Side-chain swaps in a nanobody modelled against an Oscillospiraceae glutaredoxin

A methionine stood out in the site studied on the target, a glutaredoxin family protein from Oscillospiraceae. Its flexible, nonpolar side chain came from a loop that also carried a proline, a glycine and a cysteine. All structures and binding outcomes described here were predicted by computer from the modelled interface, and none was measured.

Target sequence: MAEREAPVLAGTAPVRIYMMPGCSYCRSVKEFLRQGGISYEEINLAEDKAGQAFMESRGYTGLPVTVIGAEEIVGYNMPRIKAALGLSGANEVK

Starting nanobody sequence: QVQLQESGGGLVQPGGSLRLSCAASGFTVGDYEMSWVRQAPGEGREWVSYIVAKGGDTYYADSVKGRFTIARDNVKNTLYLLMDSLKSDDTAVYYCARVTLTESEDYFLFKFDVWGQGTQVTVSS

Structure prediction before any mutation:
């Protein structure tokens, strides 16, 4: 019996998620990435000085901020997240 | 009128302790996310500590974990930062800030919408 391979999307572009405690959208994006087998770095703004500096330098006030390569995606914007990962056509075609 | 006023800063020796107070007026401190934020000369702001509305869960920057304690007194409508084992790197202006979190369908937005004037903490021998 051949083992079914999980989608292998890790390593296409580094993924970082800037988040805060209690952010439900942050959990939703992380779950999407986990189910897709995509590695990501979680940056908790309540305790990460460099992450705080990043948010301030960009003037970002929306959460999560998902960084994929050069894309910085504010909020729960799954179409942009999927497009940045190269998934927009694969998930939306019937 | 919504205001935050910090007090309790000062000069202290390394290893010393200090308690900062943040008196709130015009709103109930327990109904909001609240934060202590510090800024040393020539540096960016650092979120030092954070307390969740109503539930009281607390978070700390790695640089202060185990040394600082955020606390809230809803009777006095006051936020505190208890600072122990102070180090020279803790020298900064400390601000109290109110945080609003707005969930929308596509975004979870945060804003530090009320700030105090700041209180100076100086740790030197």
């Amino acid at each position: 019996m051949a083992e079914r391979e999980a989608p292998v999307l890790a390593g296409t572009a580094p993924v970082r998620i800037y988040m805060m405690p209690g952010c439900s959208y942050c959990r939703s994006v992380k779950e999407f990435l986990r189910q897709g087998g995509i590695s990501y770095e979680e940056i908790n703004l309540a305790e990460d000085k460099a992450g705080q500096a990043f948010m301030e330098s960009r003037g970002y006030t929306g959460l999560p901020v998902t960084v994929i390569g050069a894309e910085e995606i504010v909020g729960y914007n799954m179409p942009r997240i999927k497009a940045a990962l190269g998934l927009s056509g694969a998930n939306e075609v019937k | 009128q919504v205001q935050l006023q910090e007090s309790g800063g000062g000069l202290v020796q390394p290893g010393g302790s200090l308690r900062l107070s943040c008196a709130a007026s015009g709103f109930t401190v327990g109904d909001y996310e609240m934060s202590w934020v510090r800024q040393a000369p020539g540096e960016g702001r650092e979120w030092v500590s954070y307390i969740v509305a109503k539930g009281g869960d607390t978070y700390y920057a790695d640089s202060v974990k185990g040394r600082f304690t955020i606390a809230r007194d809803n009777v006095k409508n006051t936020l505190y930062l208890l600072m122990d084992s102070l180090k020279s790197d803790d020298t900064a202006v400390y601000y109290c800030a109110r945080v609003t979190l707005t969930e929308s369908e596509d975004y979870f937005l945060f804003k530090f919408d009320v700030w105090g004037q700041g209180t100076q903490v100086t740790v030197s021998s």

Residues were numbered sequentially along each chain, without an antibody numbering scheme. In the starting complex, the binder's Trp47, Tyr50 and Phe110 gathered around that methionine, target Met20. The binder's third complementarity-determining loop, CDR3, formed backbone-to-backbone hydrogen bonds with target Thr61, Leu63 and Tyr76, while its framework made salt bridges to target Glu47 and Lys49. Each step made one swap in the binder and was compared with the parent, the best design up to that point.

Step 1, Y59P in CDR2, was predicted to diminish binding. Tyr59 had rested against target Pro21 and Ala46, and the proline variant could not be placed reliably. Proline lacks the reach of an aromatic side chain and also constrains the backbone, so either property may have contributed.

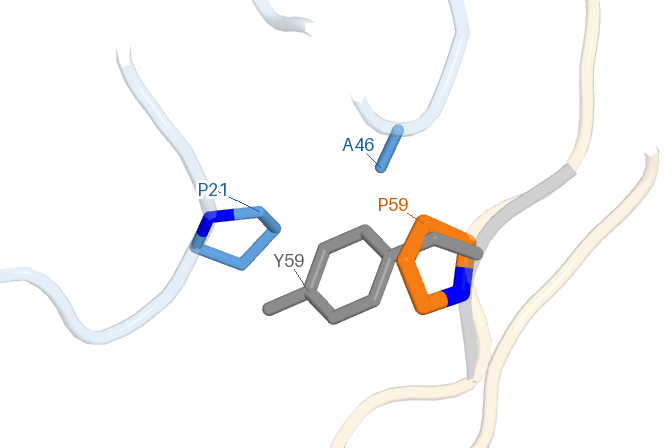
Y59P laid onto the parent's pose near target Pro21 and Ala46, with the old side chain gray, the new one orange and target residues blue. Only one of the repeated predictions is pictured each time, with dashes for its possible hydrogen bonds; a bond that most other predictions lack is treated as absent in the text.

Step 2, S104E in CDR3, left predicted binding about the same, and the parent was retained. Serine and glutamate both only grazed target Tyr25, which suggested that the added length and charge found little to engage.

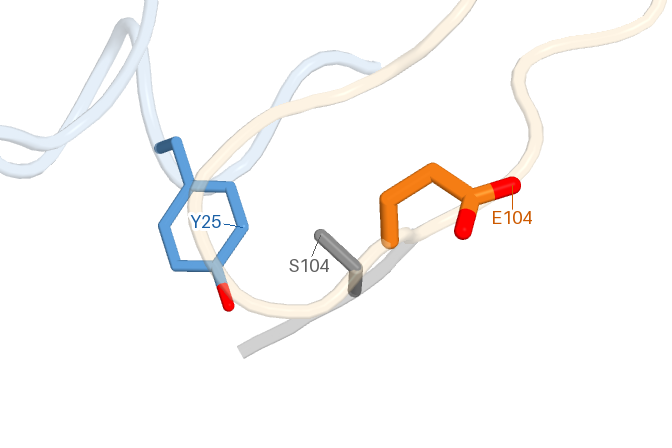
S104E beside target Tyr25.

In step 3, Y50F in CDR2 performed on a par with the parent in silico. Tyr50 had lain against target Met20, and phenylalanine kept that contact while also meeting target Pro21 and Ala46. Removing the hydroxyl thus broadened the contacts without a clear benefit, and the swap was not kept.

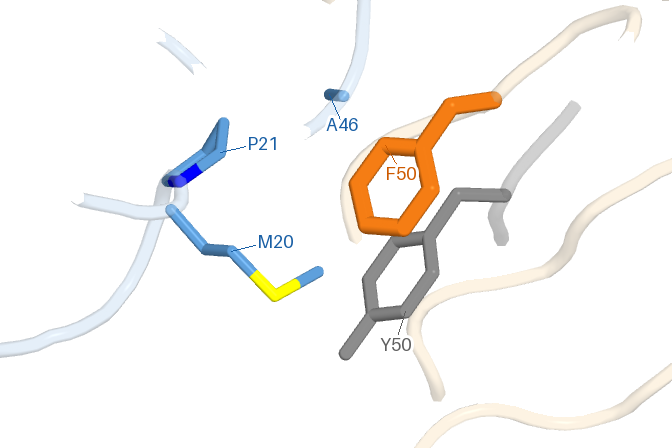
Y50F with target Met20, Pro21 and Ala46.

Step 4, F110S in CDR3, made the nanobody less likely to bind, by the model. Phe110 had nestled among target Met20, Met55, Thr61 and Leu63, with a main-chain hydrogen bond to that threonine. The variant had no dependable pose. A small, polar serine probably could not fill this largely nonpolar hollow.

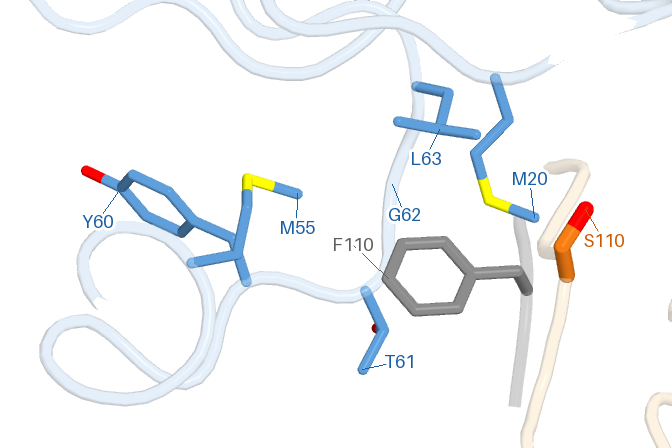
F110S overlaid on the parent's pose among target Met20, Met55, Thr61 and Leu63.

With Y107D in step 5, the binder was predicted to bind far more weakly. This CDR3 tyrosine had covered target Gly75, and the aspartate variant gave no trustworthy arrangement. Glycine leaves backbone accessible to a flat ring, and a short, charged side chain was likely a poor substitute there.

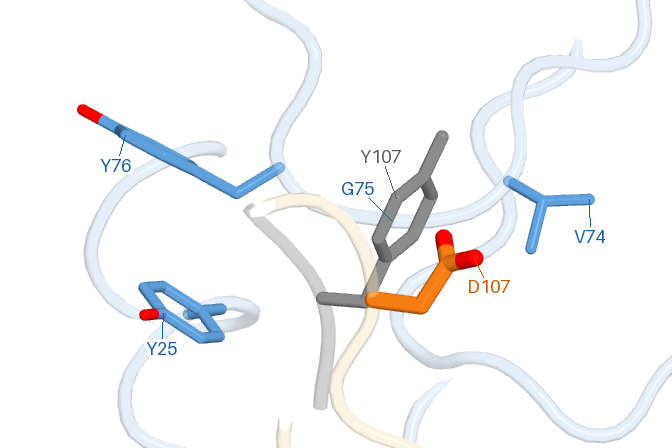
Y107D laid onto the parent's pose near target Tyr25, Val74, Gly75 and Tyr76.

Step 6, L109F in CDR3, underperformed in silico. Leu109 had only brushed target Thr61 and Gly62, and the variant's placement was uncertain. Such light contacts did not explain the result, although the bulkier ring may have disturbed the loop.

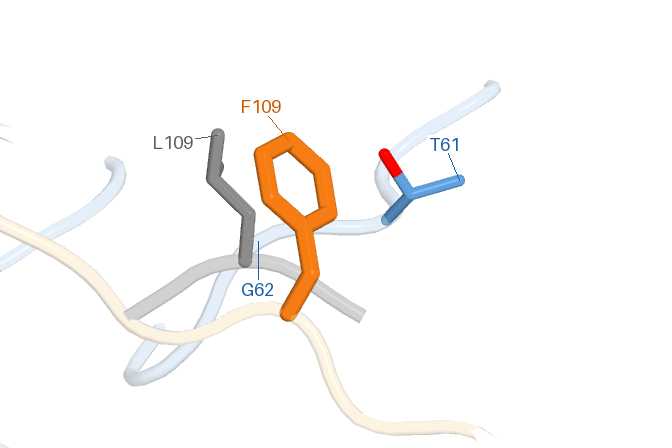
L109F next to target Thr61 and Gly62.

Step 7, F108M in CDR3, was predicted to boost binding greatly, and the variant became the parent. Like phenylalanine, Met108 lay against target Cys23 and Tyr25 and shared a backbone hydrogen bond with target Leu63. The gains appeared on either side of it, where binder Tyr107 now pressed on target Gly62 and binder Leu109 on target Thr61. The slimmer, more flexible methionine may have let this stretch of the loop settle closer while preserving nonpolar contact.

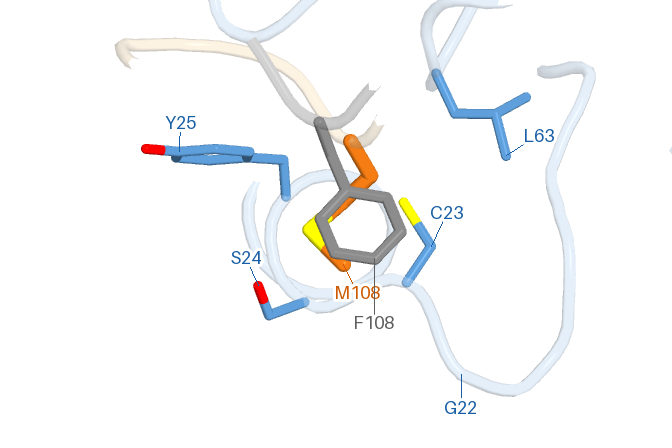
F108M with target Cys23, Tyr25 and Leu63.

In step 8, L101V in CDR3 left the new parent much less likely to bind, by the model. Leu101 had reached target Met20 and Gly22, whereas no reliable complex emerged with valine. Valine is also nonpolar, but it is shorter and branches next to the backbone, so reach or shape probably mattered.

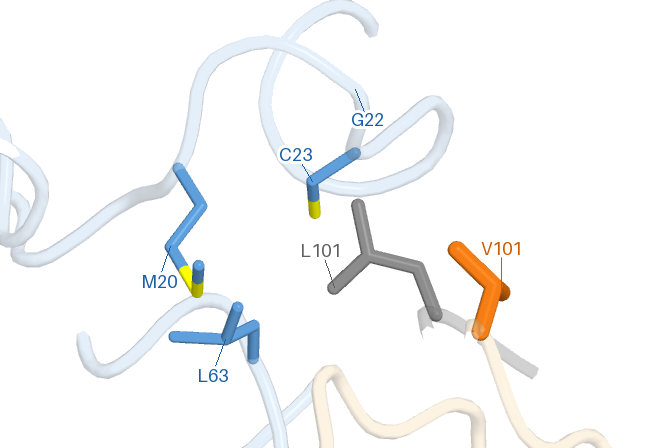
L101V superimposed on the parent's pose near target Met20 and Gly22.

Step 9, E103I in CDR3, underperformed by a wide margin in silico. Glu103 had both leaned on target Tyr25 and hydrogen-bonded to it. The variant's position was unresolved, but an isoleucine side chain cannot form such a bond, which offered a plausible reason for the loss.

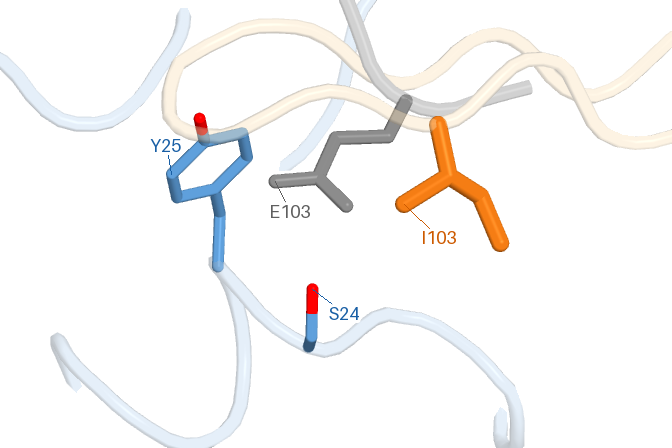
E103I laid onto the parent's pose beside target Ser24 and Tyr25.

Step 10, Y59M, was predicted to diminish binding sharply. The parent's tyrosine still met target Pro21 and Ala46, and the methionine variant could not be positioned with confidence. Aromatic rings stack well on proline, and a flexible chain apparently did not replace that flat surface.

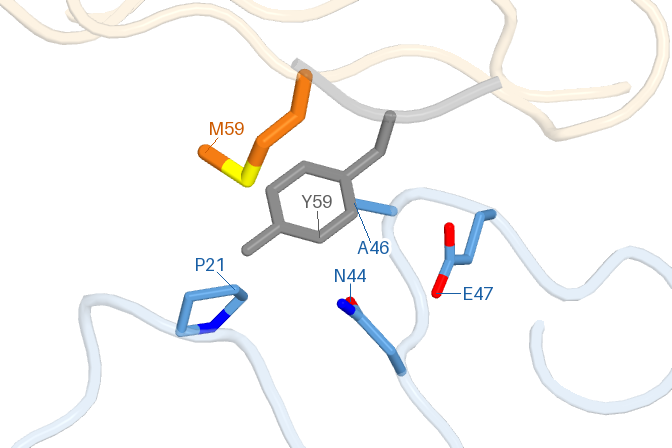
Y59M with target Pro21, Asn44, Ala46 and Glu47.

The L101I variant of step 11 was predicted to bind much more weakly. Leucine's fit against target Met20 and Gly22 gave way to an uncertain pose. Because isoleucine matches leucine in size and is similarly nonpolar, the result pointed to the position of the branch as important.

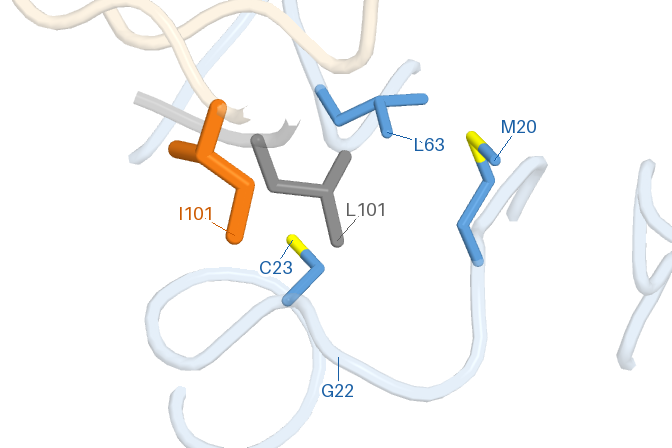
L101I overlaid on the parent's pose with target Met20, Gly22, Cys23 and Leu63.

Step 12, E33D in CDR1, outperformed the parent in silico and was carried forward alongside F108M. Glu33 had made no consistent contact with the target, and Asp33 only skimmed target Pro21. That contact hardly accounted for the gain. The shorter side chain may simply have been easier to accommodate while keeping the same charge.

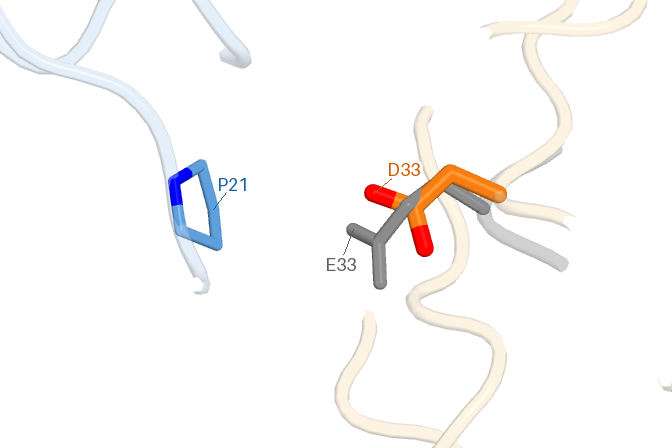
E33D near target Pro21.

In step 13, Y107W made binding less likely, by the model. Both tyrosine and tryptophan rested on target Gly62, so the contacts gave no clear cause. Together with the aspartate result, this suggested that the position suited a ring of about tyrosine's size.

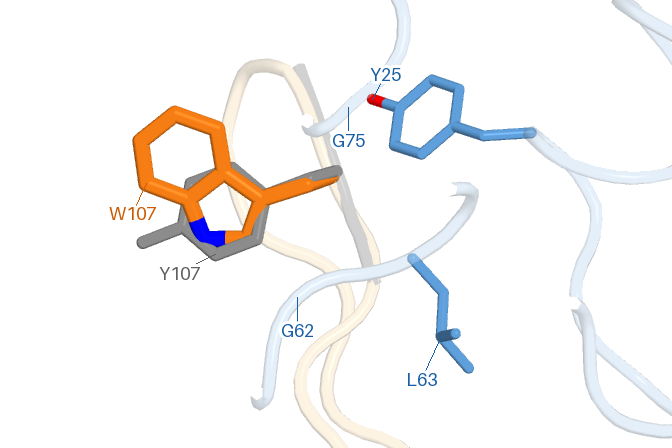
Y107W among target Tyr25, Gly62, Leu63 and Gly75.

A large drop in binding was predicted for F110N in step 14. In this parent, Phe110 touched target Leu45 as well as Met20, Met55, Thr61 and Leu63. The asparagine variant lacked a credible pose. As with serine, a smaller polar group seemed ill suited to a pocket lined mostly by methionine and leucine.

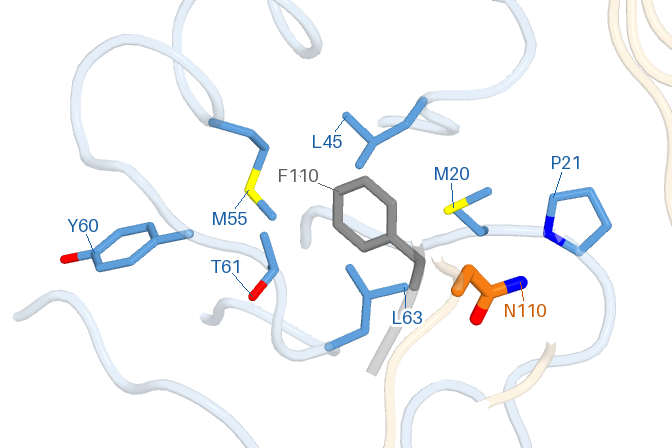
F110N laid onto the parent's pose among target Met20, Leu45, Met55, Thr61 and Leu63.

Step 15, Y59V, strongly underperformed in silico. Valine kept the contact with target Ala46 but exchanged target Pro21 for Glu47. Elsewhere, binder Asp62 came close to the like-charged target Glu47, and binder Phe110 lost touch with target Leu45. Removing the ring may therefore have shifted the binder's seating beyond the swapped position.

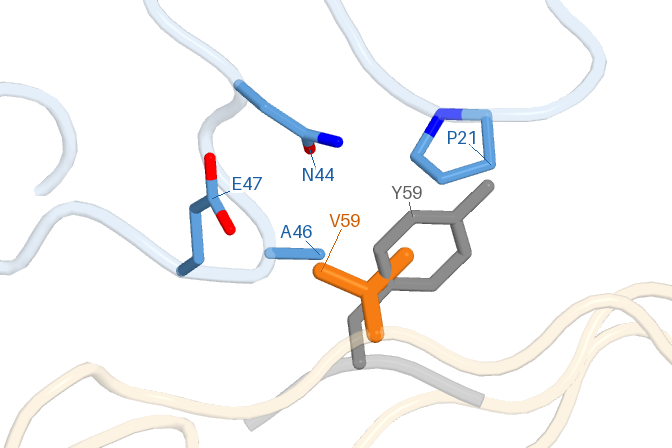
Y59V beside target Pro21, Asn44, Ala46 and Glu47.

Step 16, L101D, produced a variant far less likely to bind, by the model. Leu101 had sat against target Met20, and no convincing placement was found with aspartate. A carboxylate is costly to strip of water, and it probably gained little in return beside a methionine.

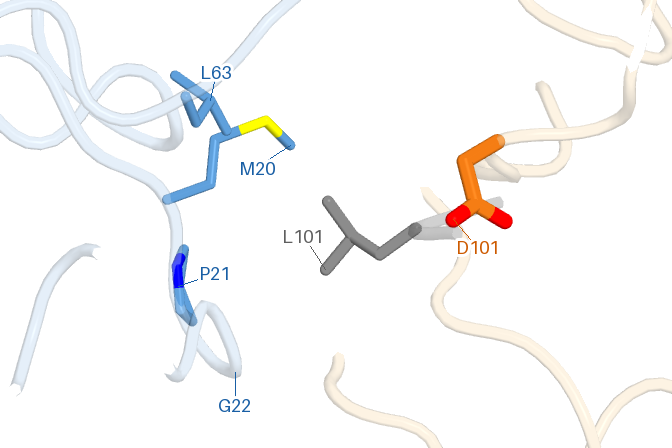
L101D superimposed on the parent's pose near target Met20, Pro21 and Gly22.

In step 17, V99T in CDR3 was predicted to diminish binding severely. Val99 had made only glancing contact with target Met20, and the threonine variant's pose was doubtful. The contacts did not explain so large an effect. Since the two side chains have nearly the same shape, the new hydroxyl may have been unwelcome in nonpolar surroundings.

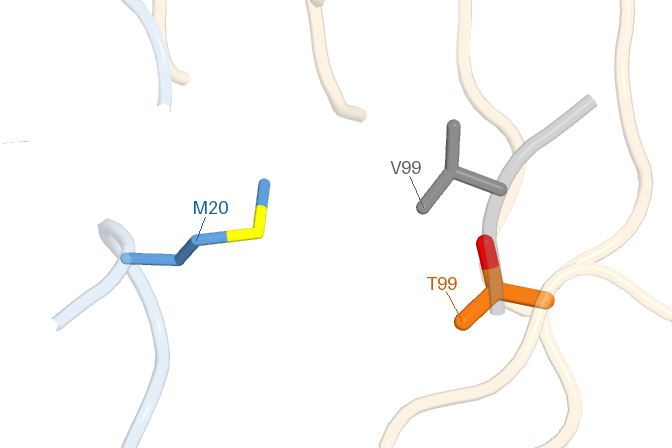
V99T next to target Met20.

With F110R in step 18, the nanobody was predicted to bind far more weakly. Arginine preserved the backbone hydrogen bond to target Thr61 and still met target Met20 and Leu63, but no longer packed against Leu45, Met55 or Thr61. A new salt bridge between binder Glu46 and target Lys49 did not compensate. Arginine's hydrocarbon stem may have partly imitated the ring, while its charged tip fitted the pocket poorly.

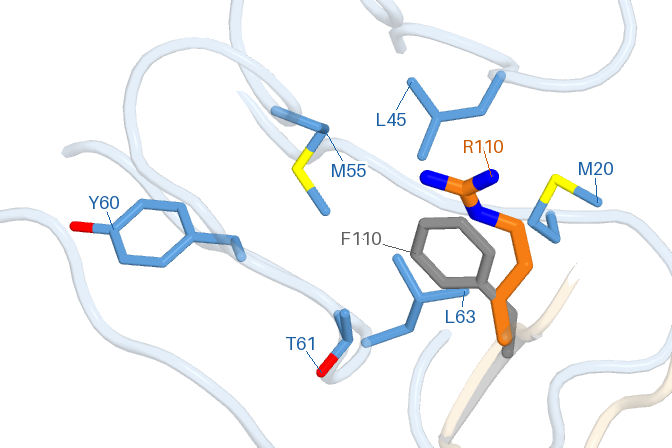
F110R with target Met20, Leu45, Met55, Thr61 and Leu63.

Step 19 repeated Y50F, which this time underperformed heavily in silico. Tyr50 had contacted target Met20 and Ala46, and the variant could not be seated reliably. The same swap had been neutral before F108M and E33D were present, so the value of the hydroxyl appeared to depend on the rest of the binder. The contacts did not show why, or which of those swaps was responsible.

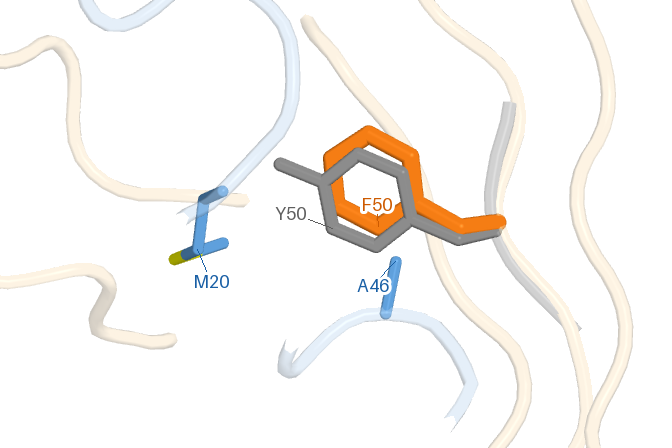
Y50F laid onto the parent's pose beside target Met20 and Ala46.

The best design overall was E33D/F108M, the parent from step 12. It was predicted to bind far more tightly than the starting nanobody, and its interface was modelled with moderate confidence.

Final nanobody sequence: QVQLQESGGGLVQPGGSLRLSCAASGFTVGDYDMSWVRQAPGEGREWVSYIVAKGGDTYYADSVKGRFTIARDNVKNTLYLLMDSLKSDDTAVYYCARVTLTESEDYMLFKFDVWGQGTQVTVSS

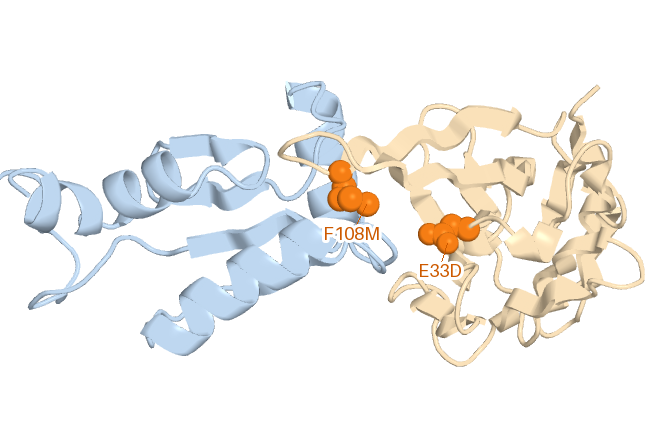
The whole final complex, with the target pale blue, the binder pale orange and the side chains changed by E33D/F108M as orange spheres.

Taken together, the predictions favored a binder that surrounded target Met20 and its neighbors with closely fitted, largely nonpolar side chains. Binder Phe110 filled the hollow formed by target Met20, Leu45, Met55 and Leu63, binder Leu101 supplied a particular aliphatic shape against Met20, and binder Tyr59 laid a ring on target Pro21 and Ala46. The binder's Tyr50, Val99 and Trp47 completed this patch, although Trp47 was never varied.

Along the rest of CDR3, the predictions favored a hydrogen-bonding glutamate at 103 facing target Tyr25, tyrosine at 107 over target Gly62, methionine at 108 beside target Cys23 and Tyr25, and leucine at 109 against target Thr61. The best design also retained the backbone hydrogen bonds to target Thr61, Leu63 and Tyr76 and a salt bridge from binder Lys65 to target Glu47, and it had the shorter acid at binder position 33. The binder changes to avoid, by the model, were polar or charged side chains at 99, 101 and 110, branching next to the backbone at 101, loss of the ring at 59 or 107, extra bulk at 107 or 109, isoleucine at 103, and removal of the Tyr50 hydroxyl once Asp33 and Met108 were in place.